Interviewer: The target is a cysteine peptidase family C39 domain-containing protein from the Burkholderia cepacia complex: MGRNGDRVVIDQRYISNVGDVACGPTACAMVMNDRGQWANISQIAKDANLVPGWGTDVVGLSSALQKNGLSSARWAVGASVDDLAAATSRGNAAIAHVDLDVGGGHFVVVDGVTTRLGNSVVAVRDPGTGTQYFVPVKEFSKKFTGQVVYTH

The starting design is a 64-residue minibinder: MITIKIVPIYDQDGNPALRITIRFYDDDGDKYVLIIYIFYDDDDYYLIINKYKNGKYIFTIYIK

Predicted starting complex, target first:
């Protein structure tokens, strides 16, 4: 993971009304900001084919990033935390889909896999909390669906 | 029925924190999920509580 001082966490609550599911487009905006790009999250949601009441998927998010200047963005399924570690090892974040047991999925930005207090952890920027936190790899693996958007 | 899952995590400063998931149903069969993040900041706790009904986000409560 890169250092947190250079990367912005965007809280999805600033962007959507109560009925919107904006975690995916918000995650895209964070990735664009990492690259020094201004992000219009409403436009990203349109480009990602956000369905009101349902949200977005990795196909739509990948397409939205491509339309907004990240032409190498791509989606995958069946990814592991090791795949996330490899994909983020050079500093480019990934967008991971996680199952929070709410009846739907959630998207977070993964900055890397690193160590905290001797434990292997996944570095997460979470649109749902507006903060960064670190999740032990074993616990993250339980929630990670394997759906990912690689941002390069 | 009420289920509770507690996951230890770390906050942005690397300090221990918690993510707690509470799932329950009301009398009409509606499913509720609360995801509670307990973060530690300078000897104080603060909470972020995300509430969902039937898979749909309802609101967030921020408690310091």
């Amino acid at each position: 993971m890169g250092r947190n001082g250079d990367r912005v966490v965007i809280d999805q609550r600033y962007i959507s009304n109560v009925g919107d599911v904006a975690c995916g487009p918000t995650a895209c905006a964070m990735v664009m900001n990492d690259r020094g790009q201004w992000a219009n999250i409403s436009q990203i949601a349109k480009d990602a084919n956000l369905v009101p009441g349902w949200g977005t998927d990795v196909v739509g998010l990948s397409s939205a990033l491509q339309k907004n200047g990240l032409s190498s963005a791509r989606w995958a399924v069946g990814a592991s935390v090791d795949d996330l570690a490899a994909a983020t090892s050079r500093g480019n974040a990934a967008i991971a889909h996680v199952d929070l047991d709410v009846g739907g999925g959630h998207f977070v930005v993964v900055d890397g896999v690193t160590t905290r207090l001797g434990n292997s952890v996944v570095a997460v920027r979470d649109p749902g909390t507006g903060t960064q936190y670190f999740v032990p790899v074993k616990e993250f693996s339980k929630k990670f669906t394997g759906q990912v958007v690689y941002t390069h | 029925m009420i289920t509770i899952k507690i996951v230890p995590i770390y906050d942005q400063d690397g300090n221990p924190a918690l993510r707690i998931t509470i799932r329950f149903y009301d009398d009409d069969g509606d499913k509720y999920v609360l995801i509670i993040y307990i973060f530690y900041d300078d000897d104080d706790y603060y909470l972020i509580i995300n509430k969902y009904k039937n898979g749909k986000y309802i609101f967030t409560i921020y408690i310091k």

Where do they meet?

Designer: The binder's strands cover the target's strand around Tyr133 and Phe134 and its loops around Val102 and Thr129. Every structure, gain, loss and tie described here is computed, not measured.

Interviewer: Take the binder substitutions p.Lys5Glu, p.Gln12Glu and p.Gly55Arg. Lys5 pairs with target Asp101 near Lys143, while Gln12 and Gly55 make backbone hydrogen bonds to target Gln132 and Val102. Would binding differ?

Designer: Yes, it is predicted to be far stronger, making this mutant the current lead. Glu5 pairs with target Lys143, and binder Arg55, Arg23 and Lys31 with target Asp101. Glu12 loses its backbone bond. Better charge matching probably helps.

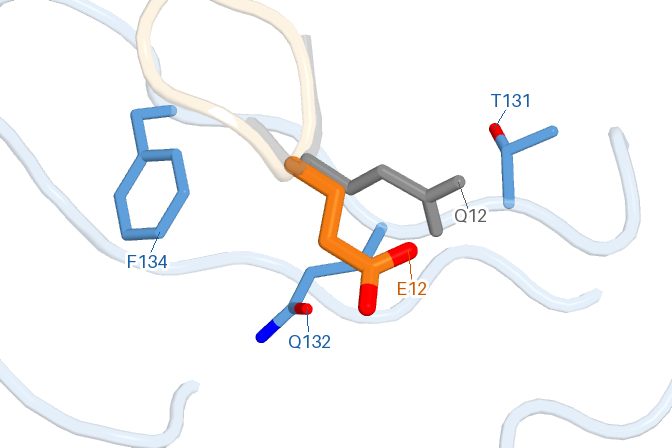
Substitution p.Gln12Glu near target Gln132, with the old side chain gray, the new orange and target residues blue. Each close-up shows one of several predicted models, with close polar atoms joined by dashes; the description keeps to bonds found in a majority of the models.

Interviewer: Glu5 pairs with target Lys143, and Asp11 grazes target Gln132 and Phe134. How does a mutant with p.Glu5Met and p.Asp11Pro compare?

Designer: It is predicted to bind far more weakly, with no reliable pose. Losing the salt bridge may hurt, and proline may disrupt the first strand.

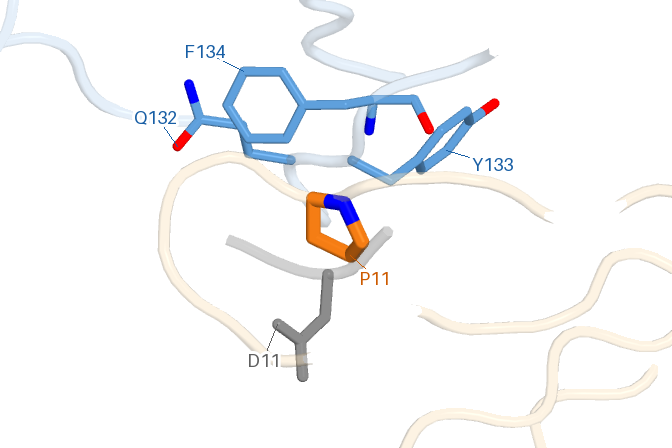
Substitution p.Asp11Pro, overlaid on the earlier pose, near target Gln132 and Phe134.

Interviewer: Consider p.Glu5Met with p.Arg23Lys and p.Asn50Ser. Arg23 pairs with target Asp101, and Asn50 bonds to target Gly128's backbone. Is this a poorer binder?

Designer: Yes, far poorer in the prediction, and its placement is uncertain. Met5 recurs, which casts suspicion on it without isolating it.

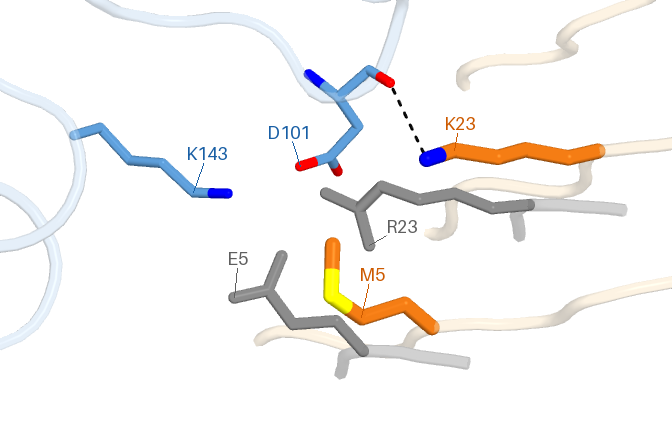
Substitutions p.Arg23Lys and p.Glu5Met near target Asp101 and Lys143.

Interviewer: Glu12 rests on target Gln132, and Arg55 engages target Asp101 through Gly103. With only p.Glu12Asp and p.Arg55Glu, would binding stay the same?

Designer: No, it is expected to decrease. Both positions keep their packing, but Glu55 loses the salt bridge and hydrogen bonds. An acid probably suits this acidic loop poorly.

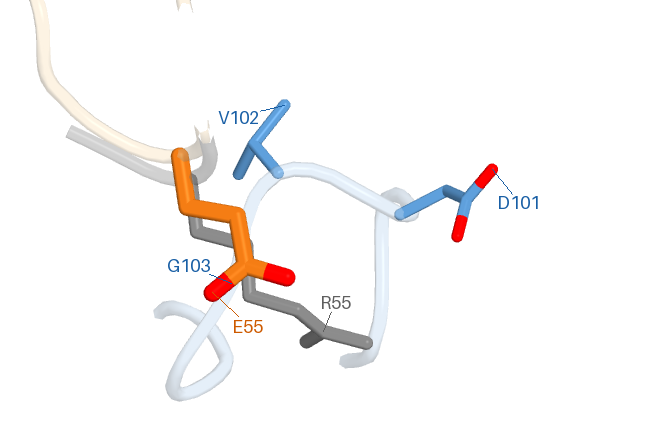
Substitution p.Arg55Glu beside target Asp101, Val102 and Gly103.

Interviewer: Val33 touches target Val102, and Phe39 lies against target Thr131 and Tyr133. Would p.Val33Ile with p.Phe39His change binding?

Designer: Yes, modelled binding is far weaker, without a dependable pose. Crowding from isoleucine or histidine's greater polarity could be responsible.

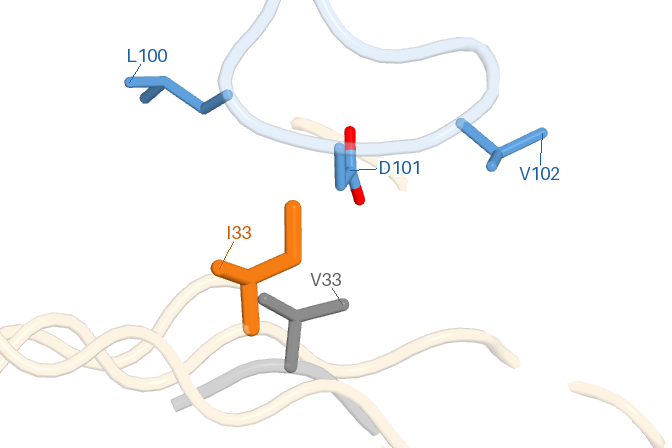
Substitution p.Val33Ile near target Leu100 and Val102.

Interviewer: Tyr57 contacts target Arg13 and Asp20, and Tyr62 hydrogen-bonds to target Asp11. Describe binding with p.Tyr57Gln and p.Tyr62Asp.

Designer: It is predicted to be weaker than the current lead's. Asp62 gains a salt bridge to target Arg13, but Gln57 hardly reaches the surface. The charge pair apparently cannot replace the aromatic rings.

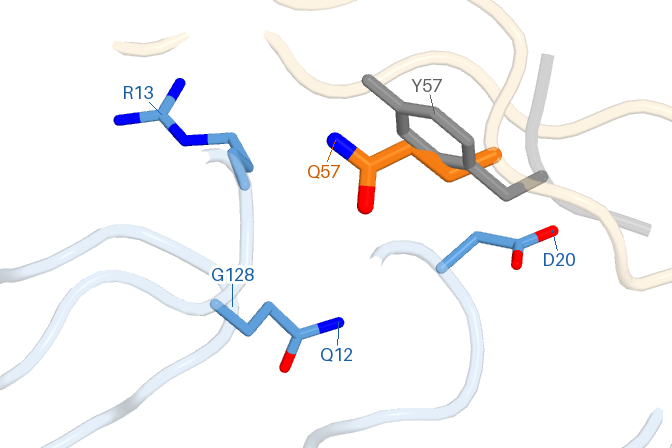
Substitution p.Tyr57Gln near target Arg13 and Asp20.

Interviewer: Tyr10 bonds to target Asn119 and Phe134, Arg23 pairs with target Asp101, and Phe39 covers target Thr131 and Tyr133. Do p.Tyr10Phe, p.Arg23Tyr and p.Phe39Tyr make a poorer binder?

Designer: Yes, a far poorer one, as computed. Tyr39 gains a hydrogen bond to target Thr131 but leaves Tyr133, Phe10 loses the bond to target Asn119, and Tyr23 touches target Asp101 without a salt bridge. Any of these losses could matter.

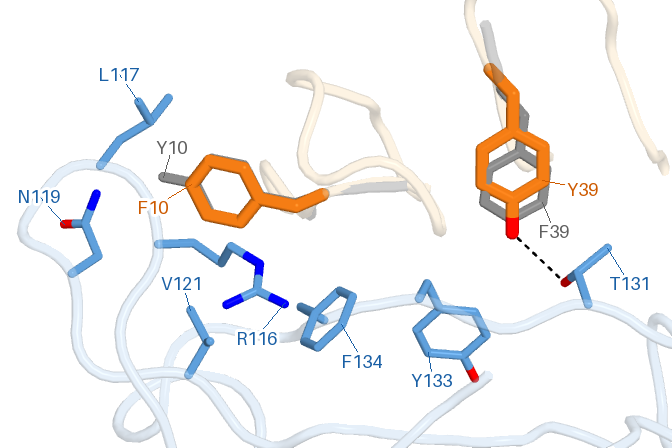
Substitutions p.Tyr10Phe and p.Phe39Tyr with target Asn119, Thr131, Tyr133 and Phe134.

Interviewer: Gly14 skims target Arg116 and Leu117, and Lys31 pairs with target Asp101. With p.Gly14Tyr and p.Lys31Glu, would binding hold steady?

Designer: No, it is predicted to increase, and this becomes the current lead. Tyr14 bonds to target Arg116's backbone and covers Arg116, Leu117, Val121 and Phe134, partly taking over from binder Tyr10. Glu31 has no lasting contact. The added packing may help, but neither substitution is isolated.

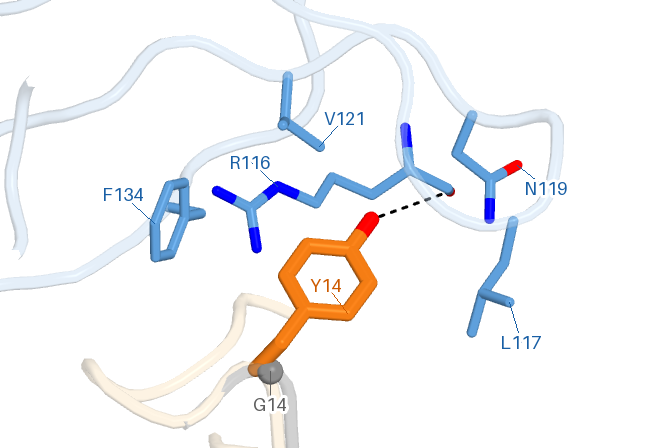
Substitution p.Gly14Tyr among target Arg116, Leu117, Val121 and Phe134.

Interviewer: Tyr14 covers that patch, Ile9 touches target Tyr133 and Val135, and Leu47 has no consistent partner. Would p.Ile9Leu, p.Tyr14Gly and p.Leu47Ile make a difference?

Designer: No, essentially none is predicted, so the current lead stays. Leu9 keeps the same partners, Ile47 has none, and binder Tyr10 returns to target Arg116 and Leu117. That may compensate for the missing ring, so Tyr14 looks dispensable here.

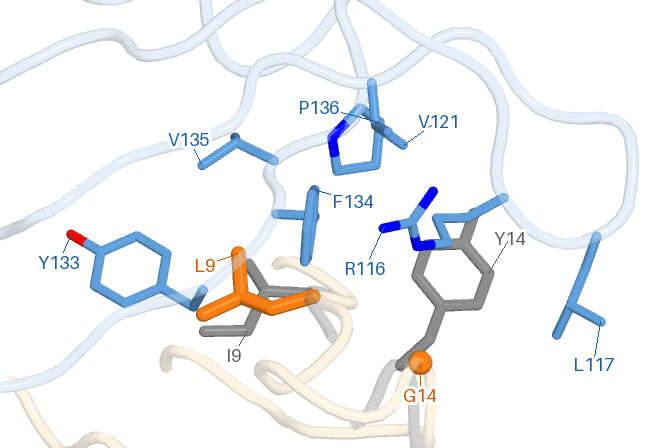
Substitutions p.Ile9Leu and p.Tyr14Gly near target Arg116, Tyr133 and Val135.

Interviewer: Glu5 pairs with target Lys143, and Ile35 sits against target Leu100. How does a mutant with p.Glu5Asp and p.Ile35Trp bind?

Designer: Far more weakly, by prediction, and without a settled placement. Aspartate may be too short, or tryptophan too bulky.

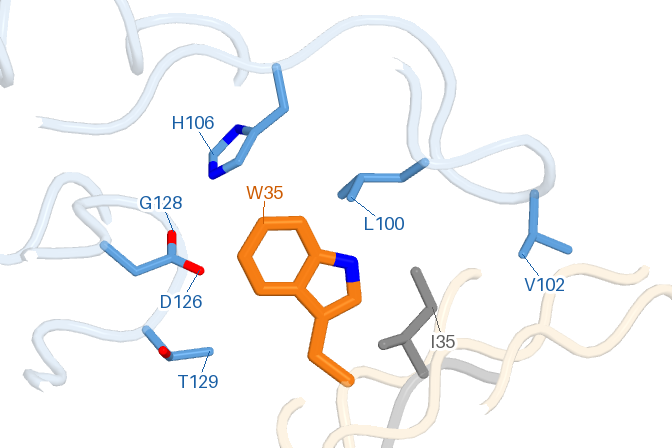
Substitution p.Ile35Trp near target Leu100, Val102 and His106.

Interviewer: Glu12 contacts target Gln132, and Arg55 lies along target Val102 and Gly103. Is a mutant with p.Glu12Gly and p.Arg55Gly poorer?

Designer: Yes, predicted binding is far poorer. Gly12's backbone bonds to target Asn4, Gly55 only brushes the target loop, and binder Tyr57 loses target Arg13. The glycines probably sacrifice packing and loosen both binder loops.

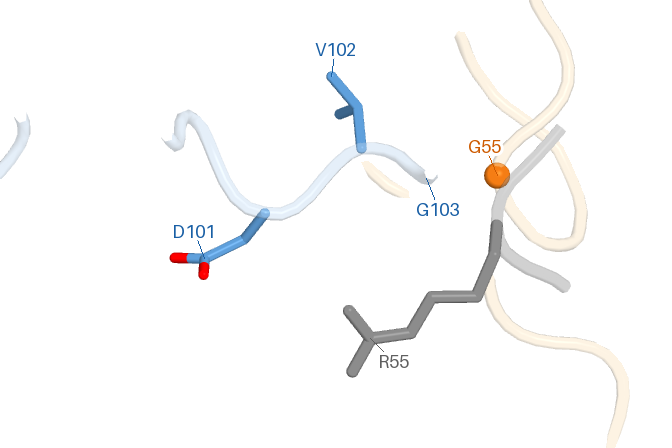
Substitution p.Arg55Gly beside target Asp101, Val102 and Gly103.

Interviewer: Pro8 lightly touches target Pro136, and Arg19 sits near the similarly charged target Lys143. With just p.Pro8Asn and p.Arg19Lys, would binding be unchanged?

Designer: No, it is expected to fall steeply, with no trustworthy pose. These sparse contacts do not explain why.

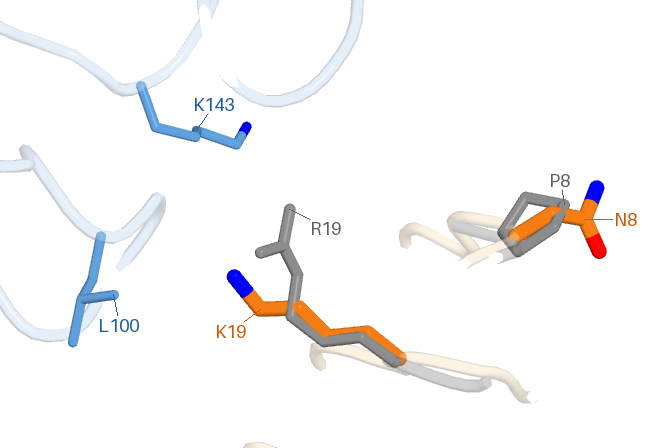
Substitutions p.Arg19Lys and p.Pro8Asn with target Leu100 and Lys143.

Interviewer: Val7 touches target Glu139, Arg23 bonds to target Asp101's backbone, and Tyr37 covers target Thr129 and Tyr133. Would p.Val7Tyr, p.Arg23Thr and p.Tyr37Phe alter binding?

Designer: Yes, it is modelled as far weaker. Tyr7 reaches more residues, including target Leu100 and Phe140, Thr23 touches target Val102 instead, and Phe37 adds target Thr131. But the pose shifts, and binder Ile9 and Val33 lose contacts. The larger residue at 7 may displace the binder.

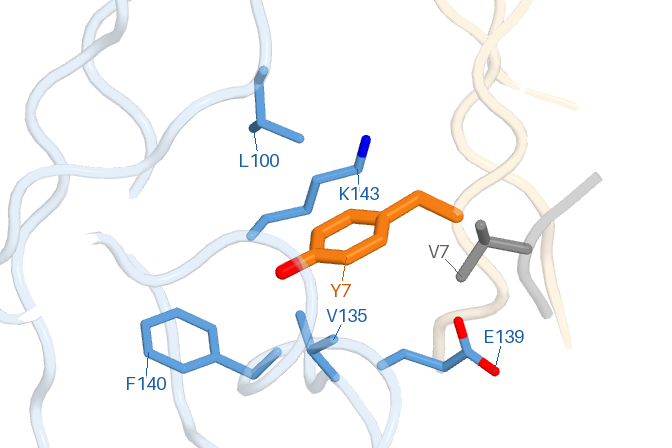
Substitution p.Val7Tyr among target Leu100, Glu139 and Phe140.

Interviewer: Asn50 bonds to target Gly128's backbone, while Phe59 has no persistent contact. Describe binding with p.Asn50Gln and p.Phe59Lys.

Designer: It is predicted to be tighter, and this mutant becomes the current lead. Gln50 keeps the bond, and Lys59 stays unengaged. Binder Tyr62 gains a bond to target Thr129's backbone, while binder Tyr57 loses target Arg13. The contacts offer no clear explanation.

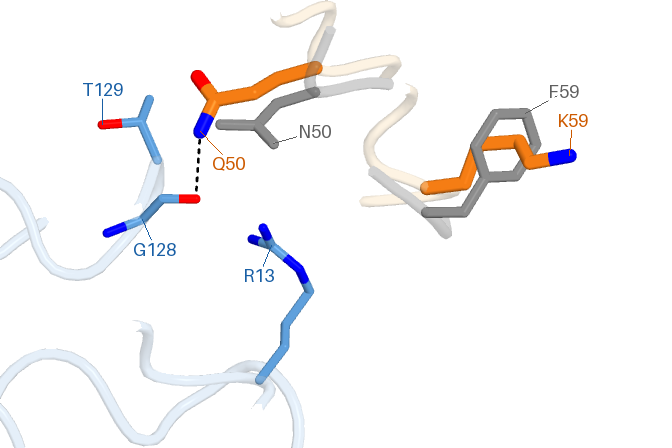
Substitutions p.Asn50Gln and p.Phe59Lys with target Arg13, Gly128 and Thr129.

Interviewer: Ile48 touches target Thr129, and Arg55 pairs with target Asp101. Do p.Ile48Val and p.Arg55His give a poorer binder?

Designer: Yes, according to the prediction. Val48 keeps its contact and His55 bonds to target Val102's backbone, but binder positions 55 and 23 both lose their salt bridges to target Asp101, a likely cost.

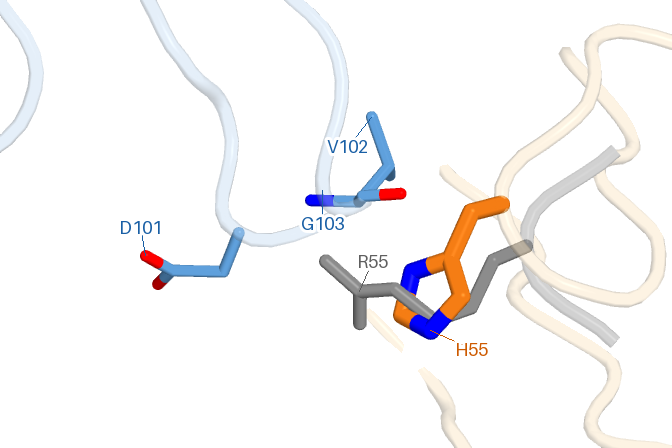
Substitution p.Arg55His beside target Asp101, Val102 and Gly103.

Interviewer: Tyr14 rests on target Arg116 and Phe134, and Tyr52 on target Val102. With p.Tyr14Trp and p.Tyr52Leu, would binding remain the same?

Designer: No, computed binding drops sharply. Trp14 adds target Thr114 and Val121, and Leu52 keeps its partner. However, binder Val33 leaves target Val102 and binder Arg23 loses its bond to target Asp101's backbone, suggesting a poorer fit at that loop.

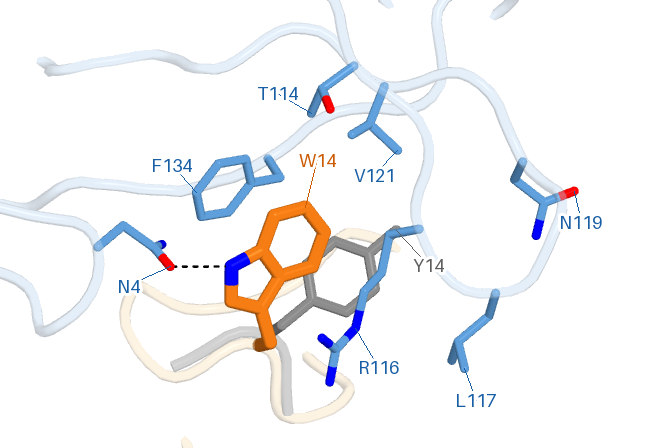
Substitution p.Tyr14Trp near target Thr114, Arg116, Val121 and Phe134.

Interviewer: Glu5 pairs with target Lys143 near Glu139, and Tyr10 lies against target Val121 and Phe134. Would p.Glu5Arg and p.Tyr10Glu change binding?

Designer: Yes, it is predicted to be far weaker, with no convincing pose. Arg5 may repel target Lys143, and Glu10 probably suits the hydrophobic patch badly.

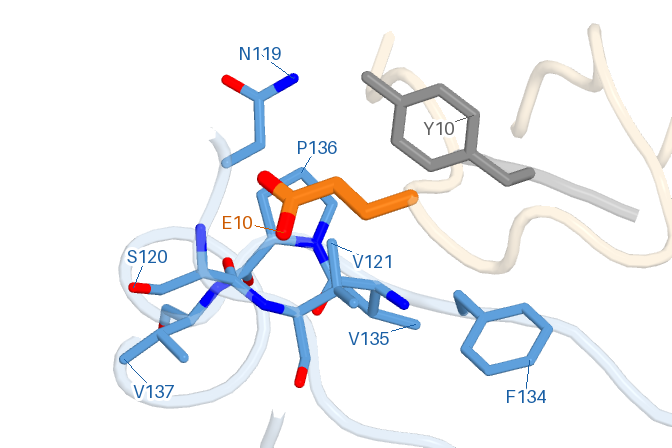
Substitution p.Tyr10Glu, overlaid on the earlier pose, near target Val121 and Phe134.

Interviewer: Which design is best overall?

Designer: The one carrying p.Lys5Glu, p.Gln12Glu, p.Gly14Tyr, p.Lys31Glu, p.Asn50Gln, p.Gly55Arg and p.Phe59Lys, predicted to bind far better than the start: MITIEIVPIYDEDYNPALRITIRFYDDDGDEYVLIIYIFYDDDDYYLIIQKYKNRKYIKTIYIK

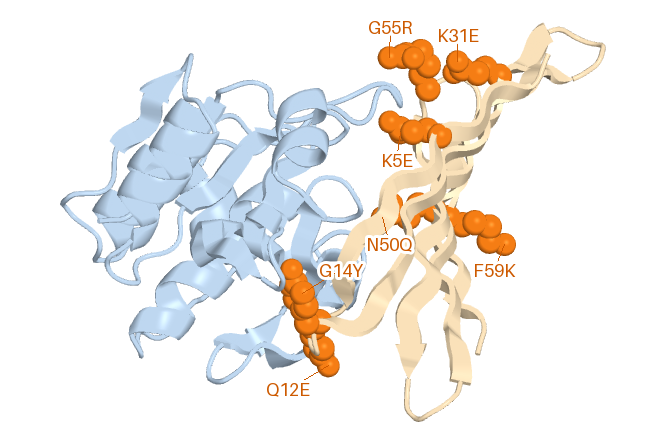
The final complex, with the target pale blue, the binder pale orange and side chains that differ from the start as orange spheres.

Interviewer: What does this target want from a binder?

Designer: The predictions favor matched charges: glutamate at binder position 5 for target Lys143, and arginines at 23 and 55 for target Asp101. They favor aromatic packing, with Tyr10 on target Phe134, Tyr37 and Phe39 on target Tyr133, Tyr52 on target Val102, and Tyr57 and Tyr62 around target Asp20 and Arg13. Modest aliphatic residues at binder positions 7, 9, 33 and 35 complete the surface.

They disfavor removing those charges, replacing those rings with polar residues, and adding bulk at 7 or 35. Because the substitutions come in groups, each individual preference remains an inference.